# Fitting a minibinder to the loops of a HIT family protein

The site on this HIT family protein from Streptosporangiales posed a mixed chemical problem. Built mostly from loops, it set aromatic and aliphatic side chains among charges of both signs, so a binder had to cover greasy surface while accommodating the polar groups nearby.

The target sequence was: MSGAPCVFCRIVEGTEPSQPVYEDAHTIAFLNVAQATKGHTLVVPRRHHRDLTEIPPEEAAHVMRATVEVAGRLTRALRAPGINLWHASGETAWQSVFHFHIHVVPRYATADLTPPWTEYALPLASLRGLAEEIRSGA

The starting minibinder, 85 residues long, was: MRFDAEIRGFKYYVELKPLEKFIGNIRLLRAKLYHEGEEEPEIAKMFLVDKIGLLEEFAKNSGKFGEFAKALYEKREEIKKEFLN

Computed backbone of the complex, before any changes:
């Protein structure tokens, strides 16, 4: 893992083309080349962490703080009435680049994106059991 | 499906696998770009096989993502033959 080439690490270093819109000591944000909506932005830590399961909580907090700032800039600059955040950790979740990142996707109409899931119901007892299972896995 | 690609003088390898069918009968593919010798892909991209033409637009971008899109688009006929027809 360490020492392997990473396209986002190269963006952080300035050796890969990008369109940055925000930087601080811990993070950089730049436009996604594949826009879901106008202004679709990626917020990444400068340090390489593969995904949500590997990033130290304090590093993730820096990224989330920058995400709030980026969302504000997008809302003001692009007059977006809504924002979606997306994240994928792991192959099963279709992670695209194995350097932790948060997508900030401005929304302009309810139909400019398609909902990503369909819903199903569980009986109350099943929900209670699931919640207990999750709490015990801490 | 696998094929070699050279990006900015470096050797890469593209692996392309179908996912389960979605959007009617149109196949969703996951393409992974590996630097030669690496176990983890540098970039992975999903696309619908009948939308492979969109990669031509992404290929106009500079940088690794654009070059990856270019490599996929250049193989578009082989990809369509393998997964669409």
């Amino acid at each position: 893992m360490s020492g392997a080439p990473c396209v986002f690490c190269r963006i952080v270093e300035g050796t890969e083309p990008s369109q940055p819109v925000y930087e601080d000591a811990h993070t950089i944000a730049f436009l996604n080349v594949a826009q879901a909506t106008k202004g679709h932005t990626l917020v990444v830590p400068r340090r390489h962490h593969r995904d949500l399961t590997e990033i130290p909580p304090e590093e993730a907090a820096h990224v989330m703080r920058a995400t709030v700032e980026v969302a504000g800039r997008l809302t003001r600059a692009l007059r977006a009435p809504g924002i979606n955040l997306w994240h994928a950790s792991g192959e099963t979740a279709w992670q695209s680049v194995f350097h932790f990142h948060i997508h900030v996707v401005p929304r302009y109409a309810t139909a400019d994106l398609t909902p990503p899931w369909t819903e199903y119901a569980l009986p109350l007892a099943s929900l209670r059991g699931l919640a207990e299972e999750i709490r015990s896995g801490a | 499906m696998r094929f070699d690609a050279e990006i900015r003088g470096f050797k890469y390898y593209v692996e392309l696998k179908p996912l389960e069918k979605f959007i009617g009968n149109i196949r969703l593919l996951r393409a992974k770009l590996y630097h030669e010798g690496e176990e983890e892909p540098e970039i992975a991209k999903m696309f619908l096989v009948d939308k492979i033409g969109l990669l031509e637009e992404f290929a106009k971008n500079s940088g690794k993502f654009g070059e990856f899109a270019k490599a996929l688009y250049e193989k578009r006929e082989e990809i369509k033959k393998e997964f669409l027809n």

Nothing was measured at the bench; all structures and effects on binding were computed.

At the start, binder strand 4 made a backbone hydrogen bond from A44 to target S96. Strand 3 offered R30 and K32 to target E91, while the binder's helices placed F58 and F65 against target A34 and V33. Each mutant was made from the baseline, the best design up to that point, and a swap was kept only if it improved on that design.

## 1. L19Q

With L19Q, predicted binding got worse. The leucine, in a binder loop, had only grazed target W94. The mutant could not be placed with confidence, and so faint a contact did little to explain the loss.

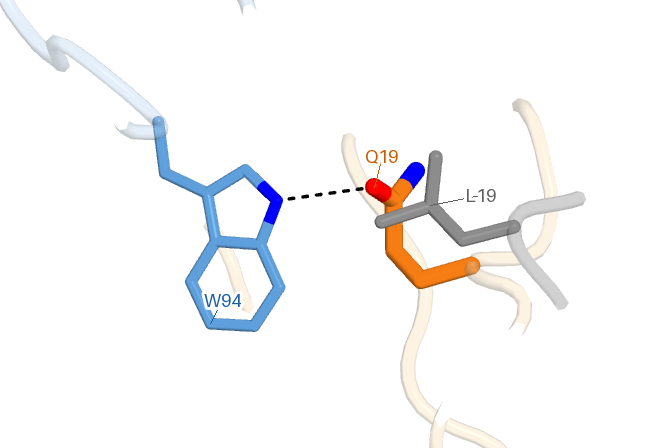
L19Q beside target W94, with the old side chain in gray, the new one in orange and the target in blue. In every panel, a dashed line is a polar contact in that particular model; the text goes by what most predictions agree on, which may be fewer bonds.

## 2. M46N

Under M46N, the computed affinity moved upward. On strand 4, asparagine lay against target W94 as methionine had, but binder K21 and L28 now reached the indole too. The shorter side chain may have let these neighbours close around the ring. This mutant became the baseline.

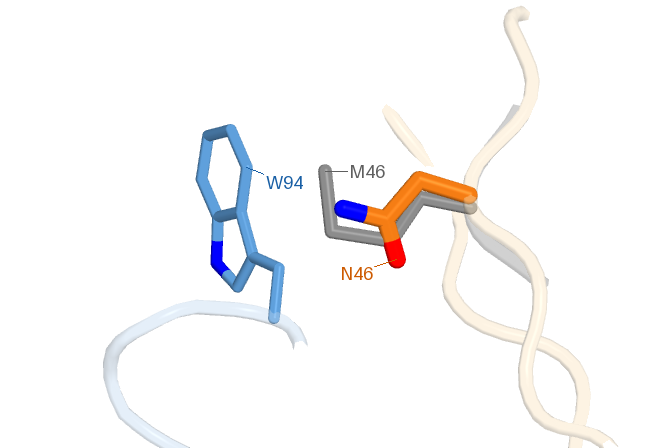
M46N beside target W94.

## 3. R30Q

Upon R30Q, the complex was predicted to form far less readily. From strand 3, the arginine had rested against target E91 and W94, formed a salt bridge with E91 and hydrogen-bonded to the backbone of target Q95. No reliable pose emerged for the mutant. Glutamine, shorter and neutral, probably could not do all those jobs at once.

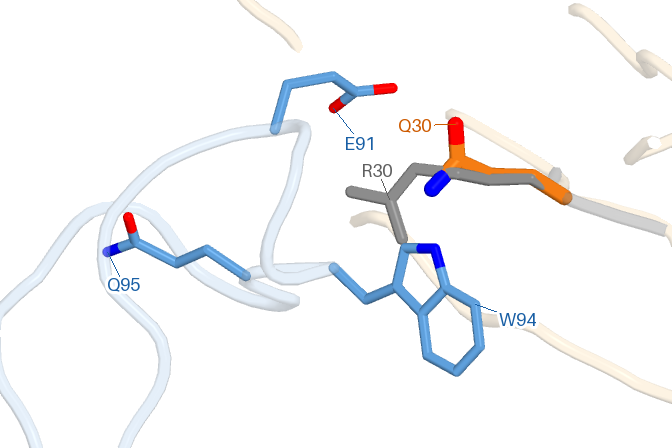
R30Q laid onto the earlier design's pose, with target E91, W94 and Q95.

## 4. I43R

The binder with I43R was expected to bind far less avidly than the baseline. This strand 4 isoleucine had made a hydrophobic contact with target V7. The mutant's placement was uncertain, but a long, charged side chain was plausibly a poor partner for that valine.

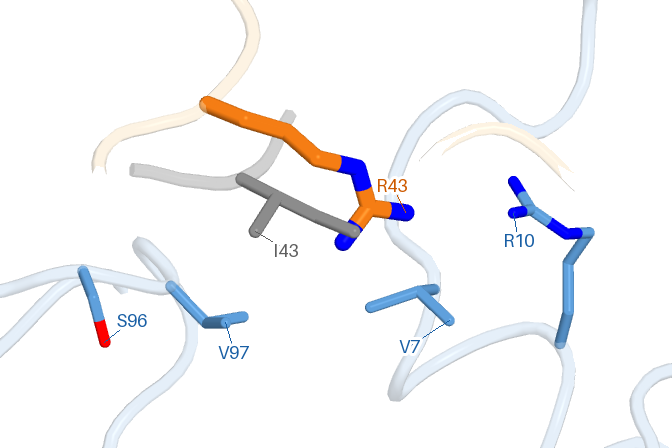
I43R with target V7, R10, S96 and V97.

## 5. E40Y

When it came to E40Y, modelled binding stayed about where it was. In the baseline, this loop glutamate leaned on target F98. Tyrosine kept that contact and added both packing and a hydrogen bond with target R50. The extra contacts brought no evident benefit, and E40 stayed.

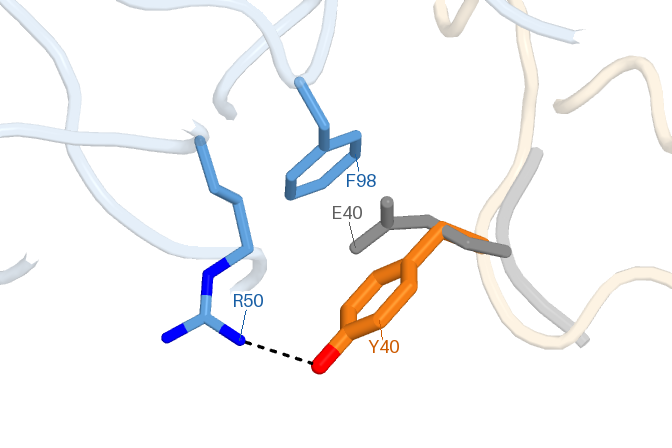
E40Y with target R50 and F98.

## 6. F65V

Under F65V, predicted affinity fell. The phenylalanine on helix 2 had covered target V33 and A34, and the mutant gave no trustworthy arrangement. Valine is also hydrophobic, but it probably lacked the reach to span that patch.

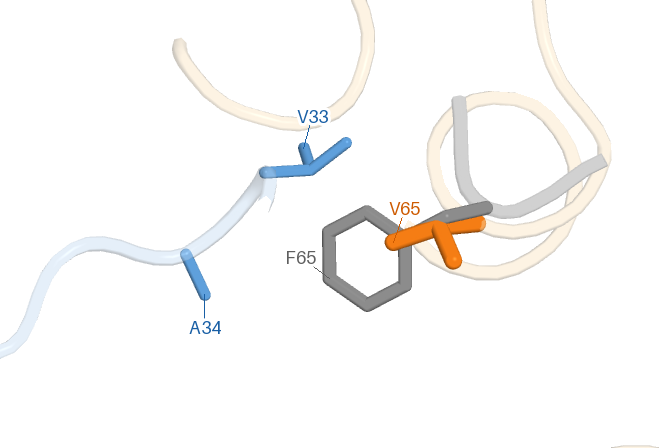
F65V with target V33 and A34.

## 7. E40W

Upon E40W, the modelled complex formed about as readily as before. Tryptophan in this loop lay against target R50 as well as F98, while binder F65 lost touch with target A34. Gain and loss may have cancelled, or the position may simply have mattered little. The swap was not kept.

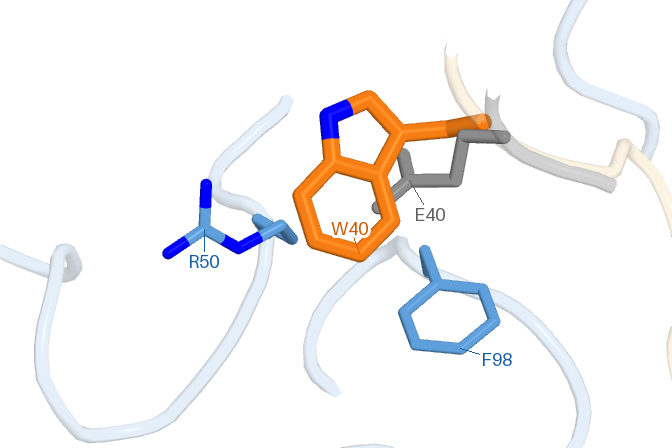
E40W with target R50 and F98.

## 8. N46I

The N46I mutant was predicted to hold the target far less avidly than the baseline. Asparagine had sat against target W94, and with isoleucine the binder found no convincing pose. A hydrophobe might seem the natural partner for an indole, but this branched one may have crowded the ring.

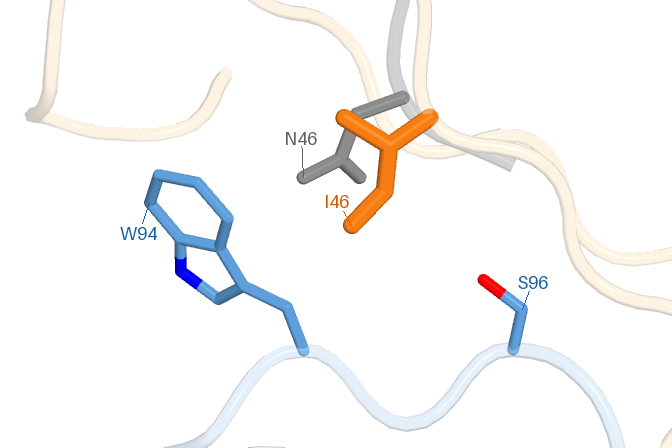
N46I with target W94 and S96.

## 9. E40D

As for E40D, predicted binding was essentially unchanged. Aspartate preserved the contact with target F98 and made a salt bridge to target R50 that the baseline lacked. Ion pairs often gain little over their interactions with water, which could explain the flat result. Glutamate again stayed.

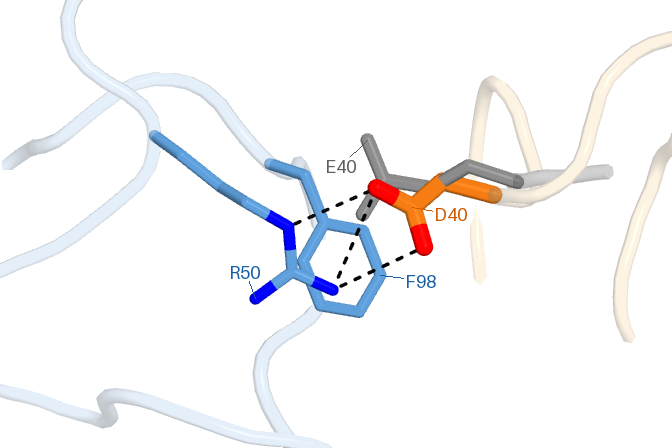
E40D with target R50 and F98.

## 10. E42Y

Under E42Y, computed affinity dropped steeply. The strand 4 glutamate had fitted against target P5 and V7 while forming a salt bridge with target R10. The mutant could not be positioned reliably; the lost charge, the bulky ring or both could have been responsible.

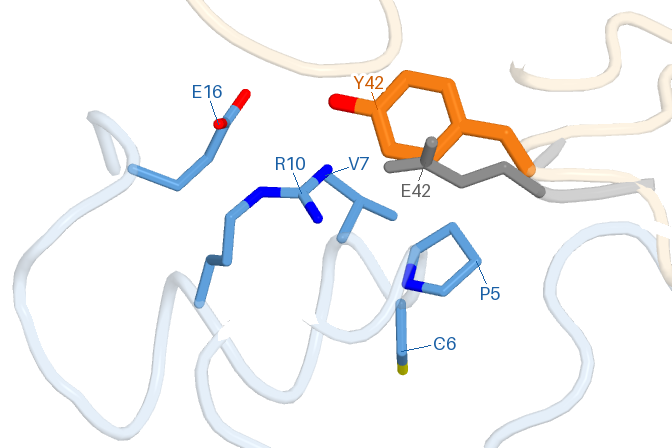
E42Y laid onto the earlier design's pose, with target P5, C6, V7, R10 and E16.

## 11. K32F

Upon K32F, the complex was expected to form less readily. The lysine on strand 3 had made a salt bridge with target E91. Phenylalanine still touched that glutamate but could not balance its charge, which probably made it the poorer neighbour.

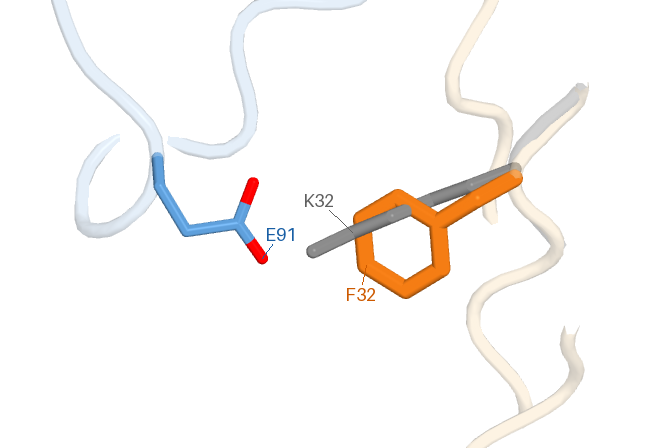
K32F beside target E91.

## 12. E42A

The binder carrying E42A was predicted to bind much less avidly than the baseline. No dependable pose emerged, but alanine had no charge for target R10 and little side chain for target P5 and V7. Since small and large replacements both fared badly, the likely cause was the loss of glutamate's own interactions.

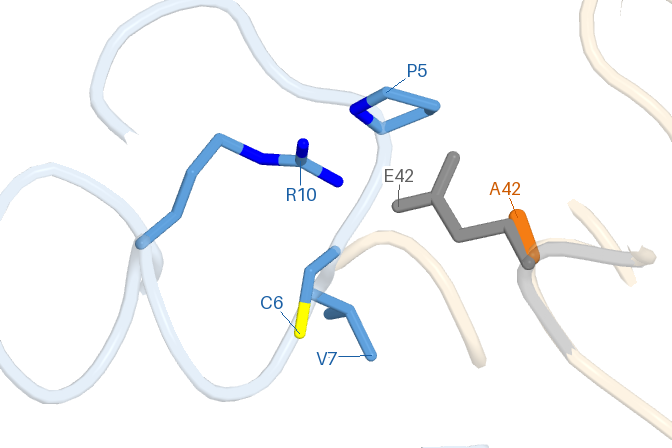
E42A laid onto the earlier design's pose, with target P5, C6, V7 and R10.

## 13. N46L

With N46L, modelled binding got far worse. How leucine would meet target W94 remained unresolved. It is fairly close to asparagine in shape, and methionine and isoleucine had also ranked below asparagine, so this strand position seemed to favor the amide's polarity, its smaller volume or both.

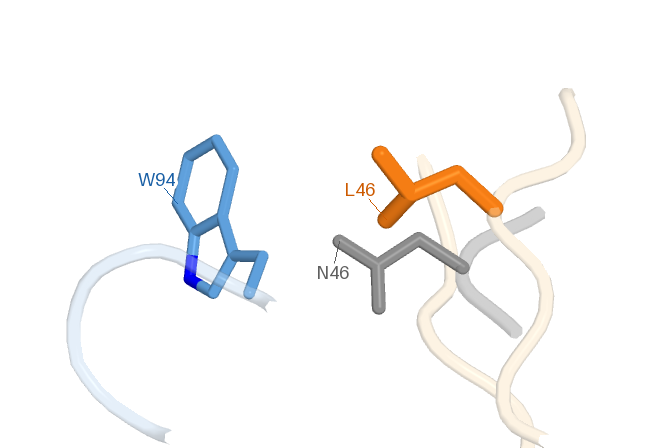
N46L beside target W94.

## 14. I43V

Under I43V, predicted affinity moved sharply downward. The swap removed just one carbon from the side chain that met target V7, yet left the binder without a credible placement. Together with I43R, this suggested a need for a close hydrophobic fit, although that contact hardly explained so large a loss.

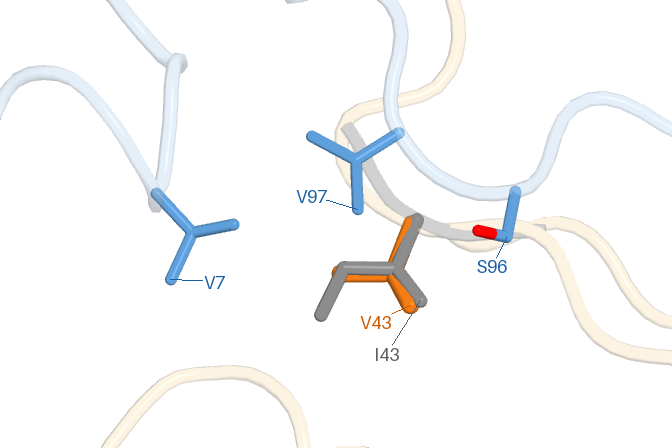
I43V laid onto the earlier design's pose, with target V7, S96 and V97.

## 15. L19Q

Upon L19Q, now made on the M46N baseline, the complex was predicted to form more readily. Here the loop leucine had rested against target W94, and glutamine replaced that packing with a hydrogen bond. Binder K21 came away from W94, and binder F65 from target A34, but the new bond apparently outweighed both losses.

The same swap had hurt when residue 46 was methionine, so its effect depended on that position, perhaps because both side chains shared one tryptophan. The double mutant became the baseline.

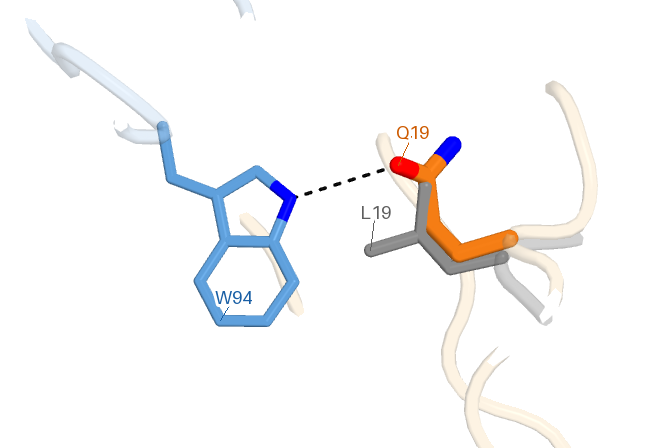
L19Q beside target W94.

## 16. K64L

The binder with K64L was expected to bind far more avidly than the baseline. The lysine on helix 2 had held a positive charge close to target R10. Leucine removed it, settled against target V7 and preserved the backbone hydrogen bond to target E16, while binder I43 lost its contact with V7. Relief of repulsion and new hydrophobic packing probably both helped. The swap was kept.

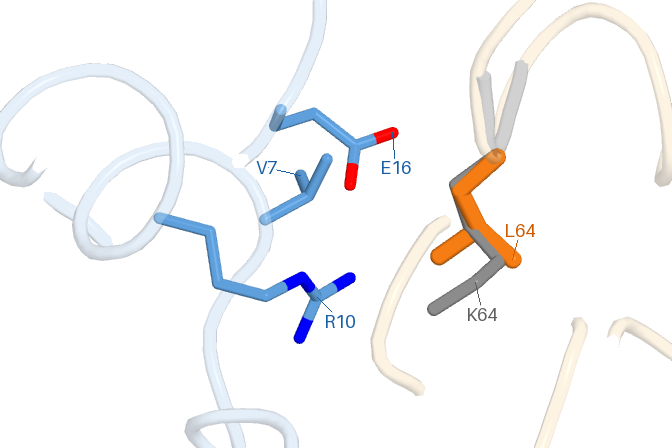
K64L with target V7, R10 and E16.

## The resulting design

The best design overall carried L19Q, M46N and K64L. Its predicted binding was far better than that of the start, and its interface was modelled with confidence.

Its sequence was: MRFDAEIRGFKYYVELKPQEKFIGNIRLLRAKLYHEGEEEPEIAKNFLVDKIGLLEEFAKNSGLFGEFAKALYEKREEIKKEFLN

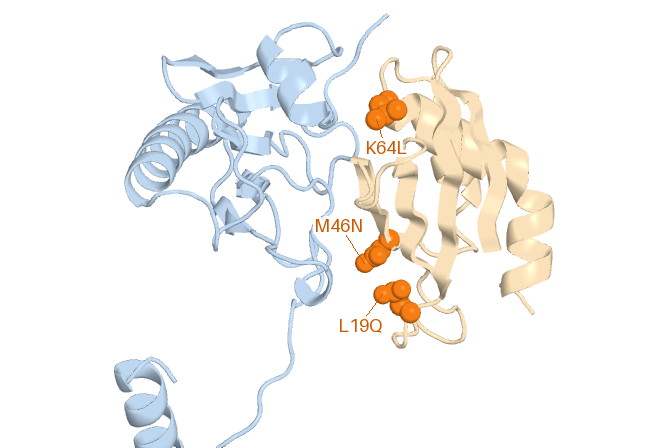
The final complex, with the target in pale blue, the binder in pale orange and the side chains that differ from the start as orange spheres.

## What this target wants from a binder

The predictions favored charged anchors on the binder's strands: R30 and K32 for target E91, and E42 for target R10. Every neutral replacement tried there ranked lower. Beside them, binder A44 retained its backbone bond to target S96, though that position was never varied.

Around target W94, the models preferred amides on the binder: asparagine at 46 and, once that was present, glutamine at 19. They favored hydrophobic side chains elsewhere, with binder F65 on target V33 and binder L64 on target V7. Isoleucine was the best residue tried at binder position 43, but was not retested after its contact disappeared. Binder position 40 accepted acidic and aromatic residues alike.

The predictions argued against placing a positive charge near target R10, shrinking binder I43 or F65, and putting a bulky hydrophobe at binder position 46 merely because it faced a tryptophan.